# Editing a nanobody against a clam ependymin-related protein

The site posed a problem of mixed chemistry: its strands placed hydrophobic side chains beside acidic ones, and its loops added glycines and polar and basic groups. A binder had to cover nonpolar surface without stranding charges away from water. The target was mammalian ependymin-related protein 1-like isoform X1 from Veneridae, and the binder was a 118-residue nanobody. All structures and binding effects described here were predicted by computation, and none was measured.

Target sequence: MVDKMFRMHLKLAYILAFYFAIIPGQTKYCCYPVTWESVNFERDGLVGPGSKTAVINEITEKLSVDGVNQRIASFSIVNTGGYQIKVQILQLYNKNIMYIAEGGTCKTYKLPPWNPICVPDSATLAKKTYYGFKDKVDVDIYAVVSGPKTSYLTMTRADCVPVYQASYGQSQAGSELSFKTFSDITLGIKDQSVFDIPSSCTNITSIPTIMAKKHGLYWSIG

Starting nanobody: QVQLVQSGGGLVQAGGSLRLSCAASVRLFLLWRVGWYRQAPGKQRELVADIYNNGITFYADSGKGRFTISRDNAKNTVYLQMNRLKPEDTAVYYCHARHILIPDLEAWGQGTQVTVSS

The predicted pose of the binder on its target:
């Protein structure tokens, strides 16, 4: 009993130290924690060209990122058009497959190679500032342009933890604006079962042929 | 994989009507934003009508008041009803779908010719 508890405590301590030692200083900008979870709240506003009516989508996401095992799990509740829809996205880079489960159906896509999740080298540091009043949190705000879309990523300076993202873009189909907060951030993975293959996806045996262009934190970076 | 199969179209006299259909291979088409685009010979592809995942619609000026986009979630199908057609509506019409959570997930229909004779 005591020896097992001692070994587990040492293991956790090494894991935390290992995570912090690996990420900083390896890219132009900082990288996100290797293993972390968050609860994200997003609002997307969509307005067609010449339209007087806006579409609002509200998304709550439970996000789990496991960079050690190269996997990402996302459980989302989408409120749109008076409907509430659950969507599960599971990215298993060690198996080169992404699962998307929605409405009792499953779709699969091939993944590109895993890369650590970082502020893109193409980003511009737009502002160094702080949030809060007495207990200030220093943040860096990065601007990232990807095609017709511009994103502003707000990251904590000390730990490179995401705080806020704003994105906007224009197309023939109109104007899009989104805001996303990253809340309840914790290091490590509390429940490993978040990475279990969704039940609607267990009958898929073939390797998908369609390669996703970009994956990871879709609405965080592009 | 998402597949969009179009039907409808053809040759019609000016002032006539056509209904285009776009059937999807997915069960929850509601998570997809769907639009109709058209491309006339020698011209750029242009948006005609768009229907958001919550049912709100948009119409380009060229078809406003004449065209109606709608969706039937039970059939996973989006329709474009085109009334009072003009010769300048002659084009290949394409449906397009994009997933609201995963923008890289998109699909195009095969295209449907619409020809409006004077």
């Amino acid at each position: 009993m005591v020896d097992k508890m001692f070994r587990m405590h040492l293991k956790l301590a090494y894991i935390l130290a290992f995570y912090f030692a690996i990420i900083p200083g390896q890219t132009k900008y900082c990288c996100y924690p290797v293993t972390w979870e968050s609860v994200n709240f997003e609002r997307d506003g969509l307005v067609g060209p010449g339209s007087k009516t806006a579409v609002i989508n509200e998304i709550t996401e439970k996000l789990s990122v496991d960079g050690v095992n190269q996997r990402i799990a996302s459980f989302s509740i989408v409120n749109t058009g008076g409907y509430q829809i659950k969507v599960q996205i599971l990215q298993l880079y060690n198996k080169n497959i992404m699962y998307i489960a929605e409405g009792g159906t499953c779709k699969t896509y091939k993944l590109p190679p895993w890369n650590p999740i970082c502020v893109p080298d193409s980003a511009t540091l737009a502002k160094k500032t702080y949030y809060g009043f007495k207990d200030k949190v220093d943040v860096d705000i990065y601007a990232v342009v990807s095609g017709p879309k511009t994103s502003y990523l707000t990251m904590t300076r000390a730990d490179c933890v995401p705080v806020y993202q704003a994105s906007y873009g224009q197309s023939q189909a109109g104007s899009e604006l989104s805001f996303k907060t990253f809340s309840d951030i914790t290091l490590g993975i509390k429940d490993q079962s978040v990475f279990d293959i969704p039940s609607s996806c267990t009958n898929i045996t073939s390797i998908p042929t369609i390669m996703a262009k970009k994956h990871g934190l879709y609405w965080s970076i592009g | 994989q998402v597949q969009l199969v179009q039907s409808g179209g053809g040759l019609v006299q000016a002032g006539g009507s056509l209904r285009l259909s776009c059937a999807a291979s997915v069960r929850l088409f509601l998570l997809w934003r769907v639009g109709w685009y058209r491309q006339a010979p020698g011209k750029q592809r242009e948006l005609v009508a768009d229907i958001y995942n919550n049912g709100i619609t948009f119409y380009a000026d060229s078809g406003k008041g004449r065209f109606t986009i709608s969706r039937d979630n039970a059939k996973n199908t989006v329709y474009l009803q085109m009334n009072r057609l003009k010769p300048e509506d002659t084009a290949v019409y394409y449906c397009h779908a994009r997933h609201i959570l995963i923008p890289d997930l998109e699909a195009w229909g095969q295209g449907t010719q619409v020809t409006v004779s004077s």

Numbering is sequential along each chain and follows no antibody scheme. Each round applied an edit to one of the binding loops (CDR1, CDR2 or CDR3) of the best design so far.

Round 1. F29E replaced a CDR1 phenylalanine that had no consistent contact with the target. Versus the starting design, the variant was predicted to be the stronger binder, and the edit was kept. E29 lay against target Y83 and I85, and the pose shifted. Binder R27 gained a salt bridge to target E102 and binder W32 reached target D44, while binder L30 changed partners and L31 lost its contacts. The benefit may have come from this wider rearrangement as much as from the glutamate's own contacts.

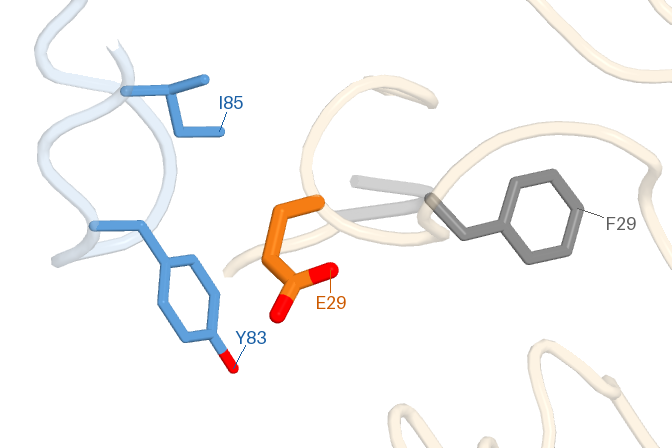
F29E near target Y83 and I85, with the old binder laid onto the new pose, the old side chain gray, the new one orange and target residues blue. Here and below, any dashes link polar atoms that lie close in one sampled model; a bond that most other predictions lack is treated as absent in the text.

Round 2. D104Q removed the charge from a CDR3 position that, in the shifted pose, had no lasting partner. The prediction, in short, was no change in binding, and the edit was dropped. Q104 rested against target H215 and hydrogen-bonded to it. An exposed hydrogen bond may do little more than replace one made with water.

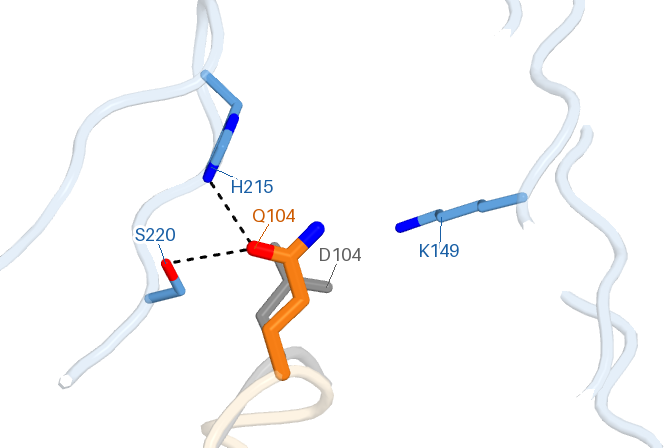
D104Q with target K149, H215 and S220.

Round 3. R27Y replaced the CDR1 arginine that formed a salt bridge with target E102. On evaluation, the edit neither helped nor hurt modelled binding, so R27 stayed. Y27 contacted target E102, G103 and T105 and hydrogen-bonded to the G103 backbone, while binder Q1 lost a backbone hydrogen bond to target Y109. The gains and losses plausibly cancelled.

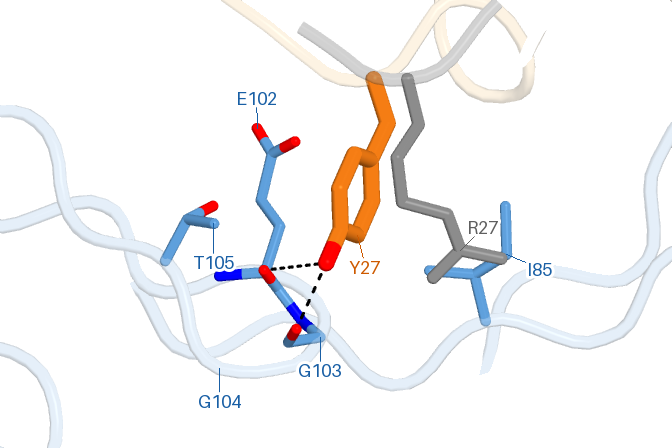
R27Y with target I85, E102, G103 and T105.

Round 4. E29P put proline in place of the CDR1 glutamate lying against target Y83 and I85. Compared with the best design so far, predicted binding was weaker, and E29 was retained. The pose moved, P29 met target E102 instead, and contacts from binder L30 to target E102 and binder R98 to target A173 disappeared. Proline restricts the backbone and may have seated the loop less favorably.

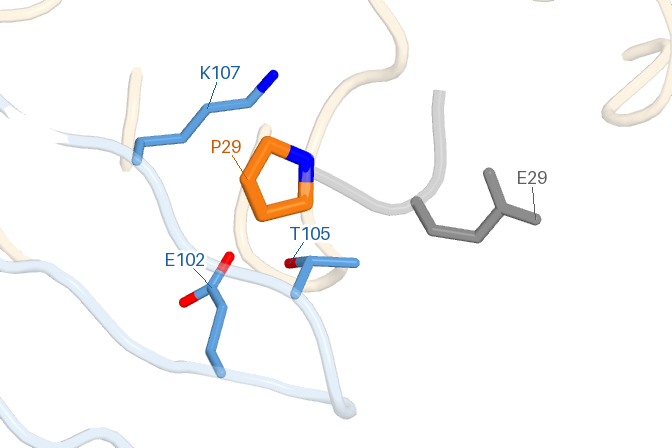
E29P with target E102, T105 and K107, the old binder laid onto the new pose.

Round 5. I102N exchanged a CDR3 isoleucine that only grazed target I100 for a polar residue. For this variant, computed affinity improved, making F29E+I102N the best design so far. N102 made only light contact with target H215, so the contacts explained little. One possibility is that asparagine suited a partly exposed position better than a poorly buried hydrophobic group did.

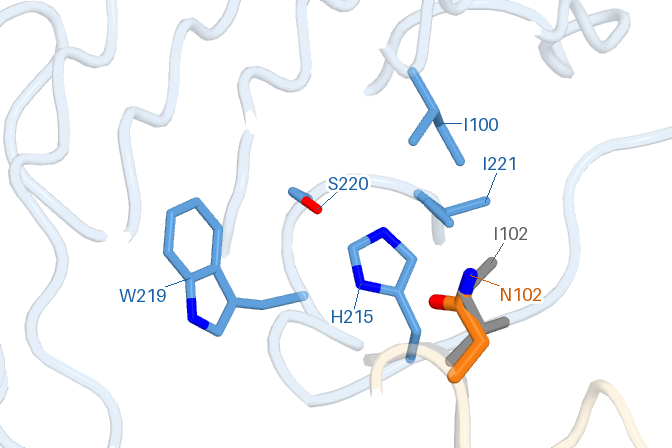
I102N with target I100, H215, W219 and I221.

Round 6. L105I moved the branch point of a CDR3 side chain in marginal contact with target Y109. With the binder so modified, its expected affinity held steady, and the edit was not kept. I105 leaned on target H215 instead. The two similar side chains apparently served about equally well despite their different partners.

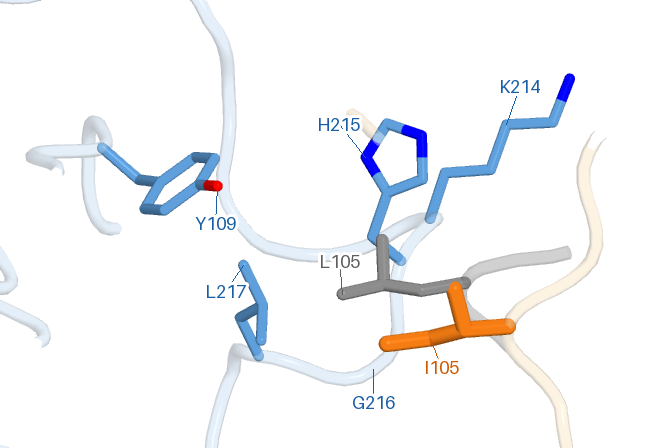
L105I with target Y109, K214, H215 and L217.

Round 7. R33G removed a CDR1 side chain that rested on target L46 and A173. Versus the best design so far, the variant was predicted to be the weaker binder and was discarded. G33 made no stable contact. Binder Y52 lost its contact with target L46 and its hydrogen bond to target G48, although both it and binder R98 found new partners. The arginine probably filled space at the interface and helped position Y52.

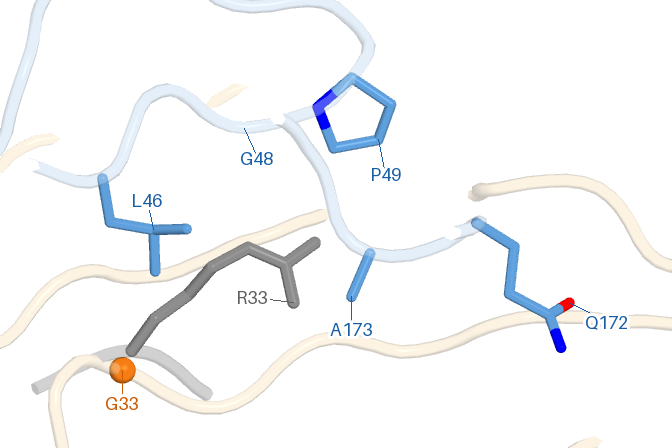
R33G with target L46, G48, P49 and A173.

Round 8. W32Y reduced the size of a CDR1 aromatic residue that spanned target D44, G45, L46, V55 and N57. In brief, the prediction was worse binding, and W32 stayed. Y32 still touched target L46, V55 and N57, and it hydrogen-bonded to the backbone of D44, L46 and V55. Those bonds apparently could not replace the broad surface of the tryptophan rings.

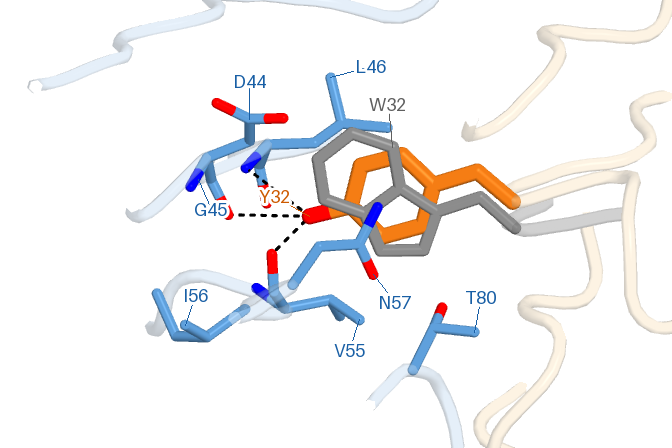
W32Y with target D44, G45, L46, V55 and N57.

Round 9. D50R reversed the charge of a CDR2 residue that brushed target P49. The edit hurt predicted binding severely and was rejected. The variant could not be placed reliably on the target, so its contacts were unknown. Arginine may have been too long for the space beside this target loop, or repelled by binder R33.

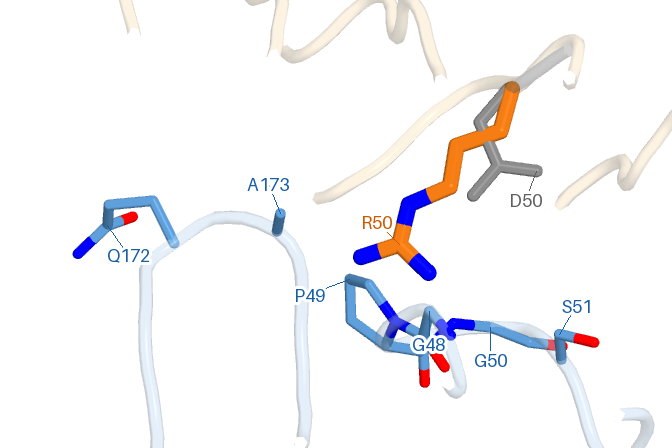
D50R with target G48, P49, G50 and Q172, the variant laid onto the earlier design's pose.

Round 10. Y52L replaced a CDR2 tyrosine that lay on target L46 and V55 and hydrogen-bonded to the G48 backbone. Against the best design so far, modelled binding was far weaker, and Y52 was retained. No dependable binding arrangement emerged. Leucine is hydrophobic but lacks both the flat ring and the hydroxyl, and either loss could have mattered.

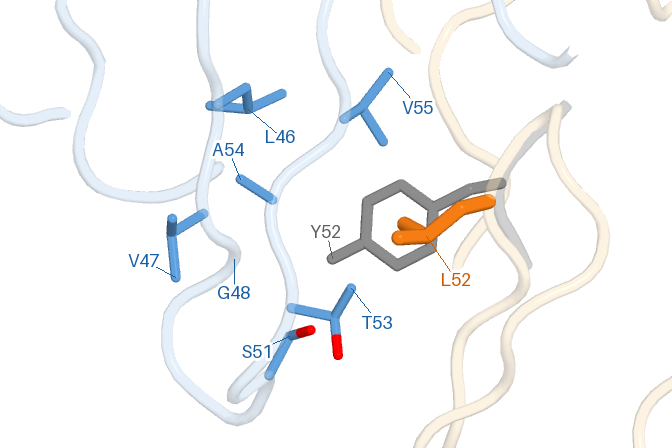
Y52L with target L46, G48, S51 and V55.

Round 11. R98L replaced a CDR3 arginine that touched target A173 and formed a salt bridge with target E176. For this variant, predicted affinity declined, and the edit was dropped. L98 kept the A173 contact but not the salt bridge. Binder D104 paired with target K149 but also came close to the like charge of E176. Leaving that glutamate without its positive partner was a likely cost.

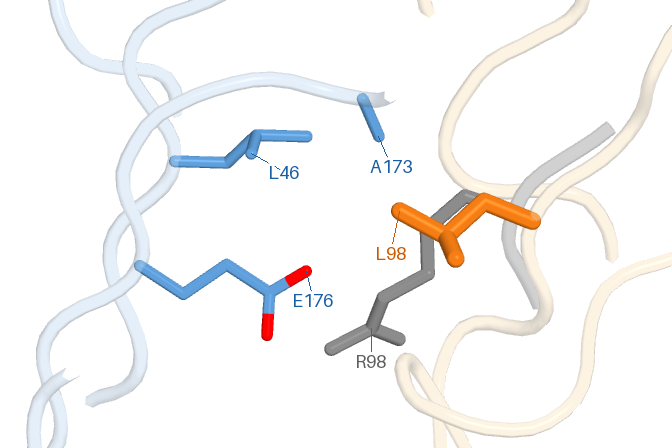
R98L with target L46, A173 and E176.

Round 12. E29S shortened the CDR1 glutamate, which at this stage contacted target Y83. With this modification, the binder's computed affinity fell sharply, and E29 stayed. The variant's position on the target was uncertain. Since phenylalanine and proline had also fared worse, this position may favor a flexible chain long enough to lie along Y83 while keeping a charged tip in water.

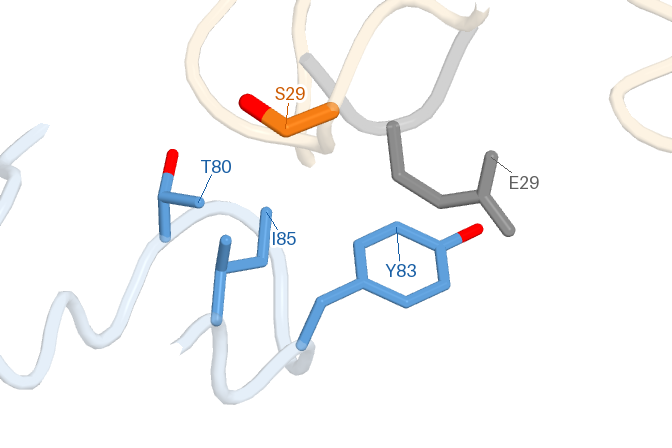
E29S with target T80, Y83 and I85, the variant laid onto the earlier design's pose.

Round 13. R33H substituted histidine for the CDR1 arginine resting on target L46 and A173. Versus the best design so far, the variant was predicted to be a much weaker binder and was set aside. H33 touched the same residues, and among several changes elsewhere, binder H96 lost contact with target Q172, as it had with R33G and R98L. Arginine's reach or charge probably mattered, but the contacts did not explain why histidine cost more than glycine.

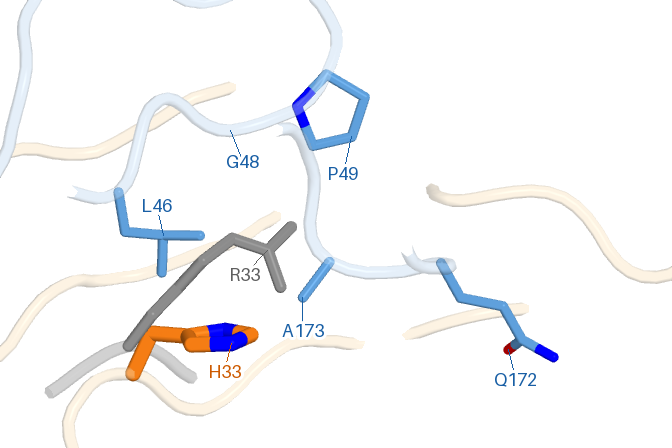
R33H with target L46, P49, Q172 and A173.

Round 14. F58S replaced a CDR2 phenylalanine that sat against target G50. The prediction, in short, was better binding, and the edit joined F29E+I102N. S58 only skimmed target G50 and S51, so added contact was an unlikely explanation. A small polar residue may have accommodated this target loop more easily than a bulky ring did.

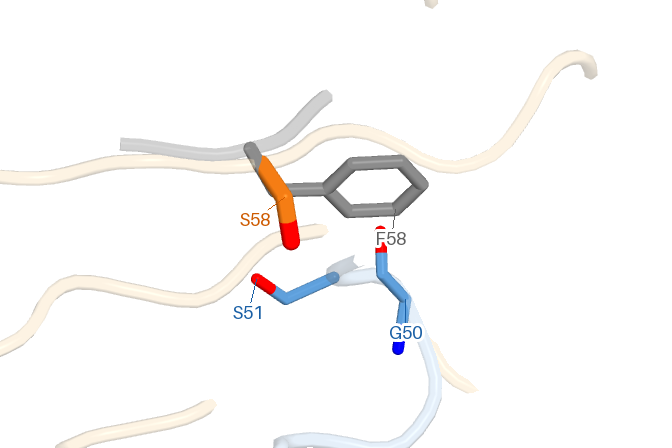
F58S with target G50 and S51.

Round 15. N53Y enlarged a CDR2 residue that hydrogen-bonded to target T80. On evaluation, the edit greatly hurt modelled binding, and N53 was retained. The complex was too uncertain for new contacts to be assigned. Tyrosine probably could not reproduce the short side chain's hydrogen bond and may have crowded the target around T80.

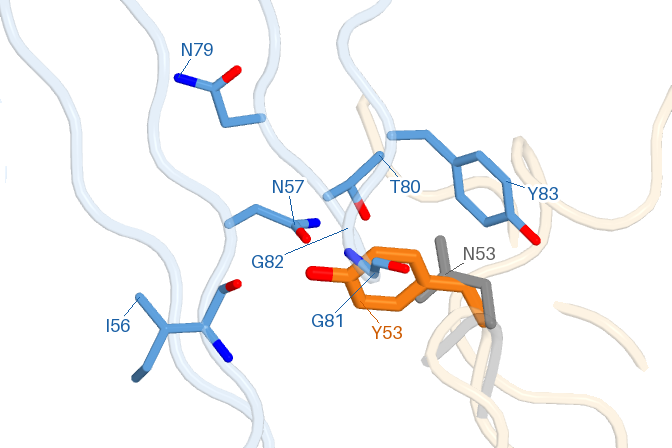
N53Y with target N57, T80, G81 and Y83, the variant laid onto the earlier design's pose.

The best design overall was F29E+F58S+I102N. It was predicted to bind far better than the starting nanobody, and its interface was modelled with confidence.

Final nanobody: QVQLVQSGGGLVQAGGSLRLSCAASVRLELLWRVGWYRQAPGKQRELVADIYNNGITSYADSGKGRFTISRDNAKNTVYLQMNRLKPEDTAVYYCHARHILNPDLEAWGQGTQVTVSS

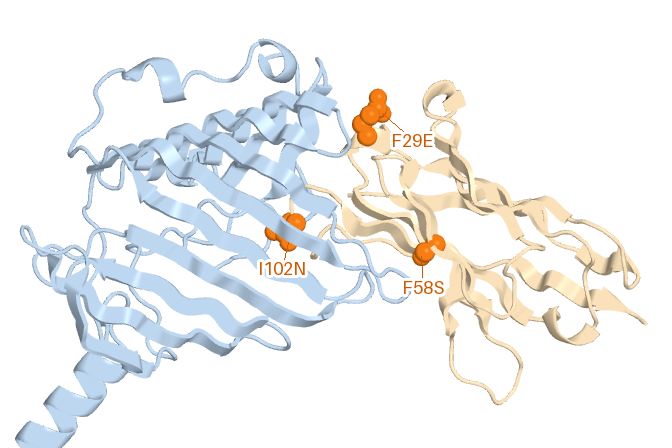
The whole final complex, with the target pale blue, the binder pale orange and the side chains that differ from the start as orange spheres.

Taken together, the predictions favored an interface carried by large aromatic residues and arginines. Binder W32 and Y52 covered target L46 and V55, with Y52 also bonding to the target backbone. Binder R33 lay across target L46 and A173, and binder R98 supplied a countercharge for target E176. Around these, the predictions favored glutamate at binder position 29, beside target Y83, and a compact hydrogen-bonding asparagine at 53, facing target T80.

Small polar side chains were preferred over the original hydrophobic ones at binder positions 58 and 102, and N102 hydrogen-bonded to target H215 in the final model. Binder positions 27, 104 and 105 each tolerated the one alternative tried, though their new contacts brought no predicted gain. In the binder, the predictions argued against shrinking the aromatics at 32 and 52, giving up the arginines at 33 and 98, placing proline or serine at 29, and introducing arginine at 50 or tyrosine at 53.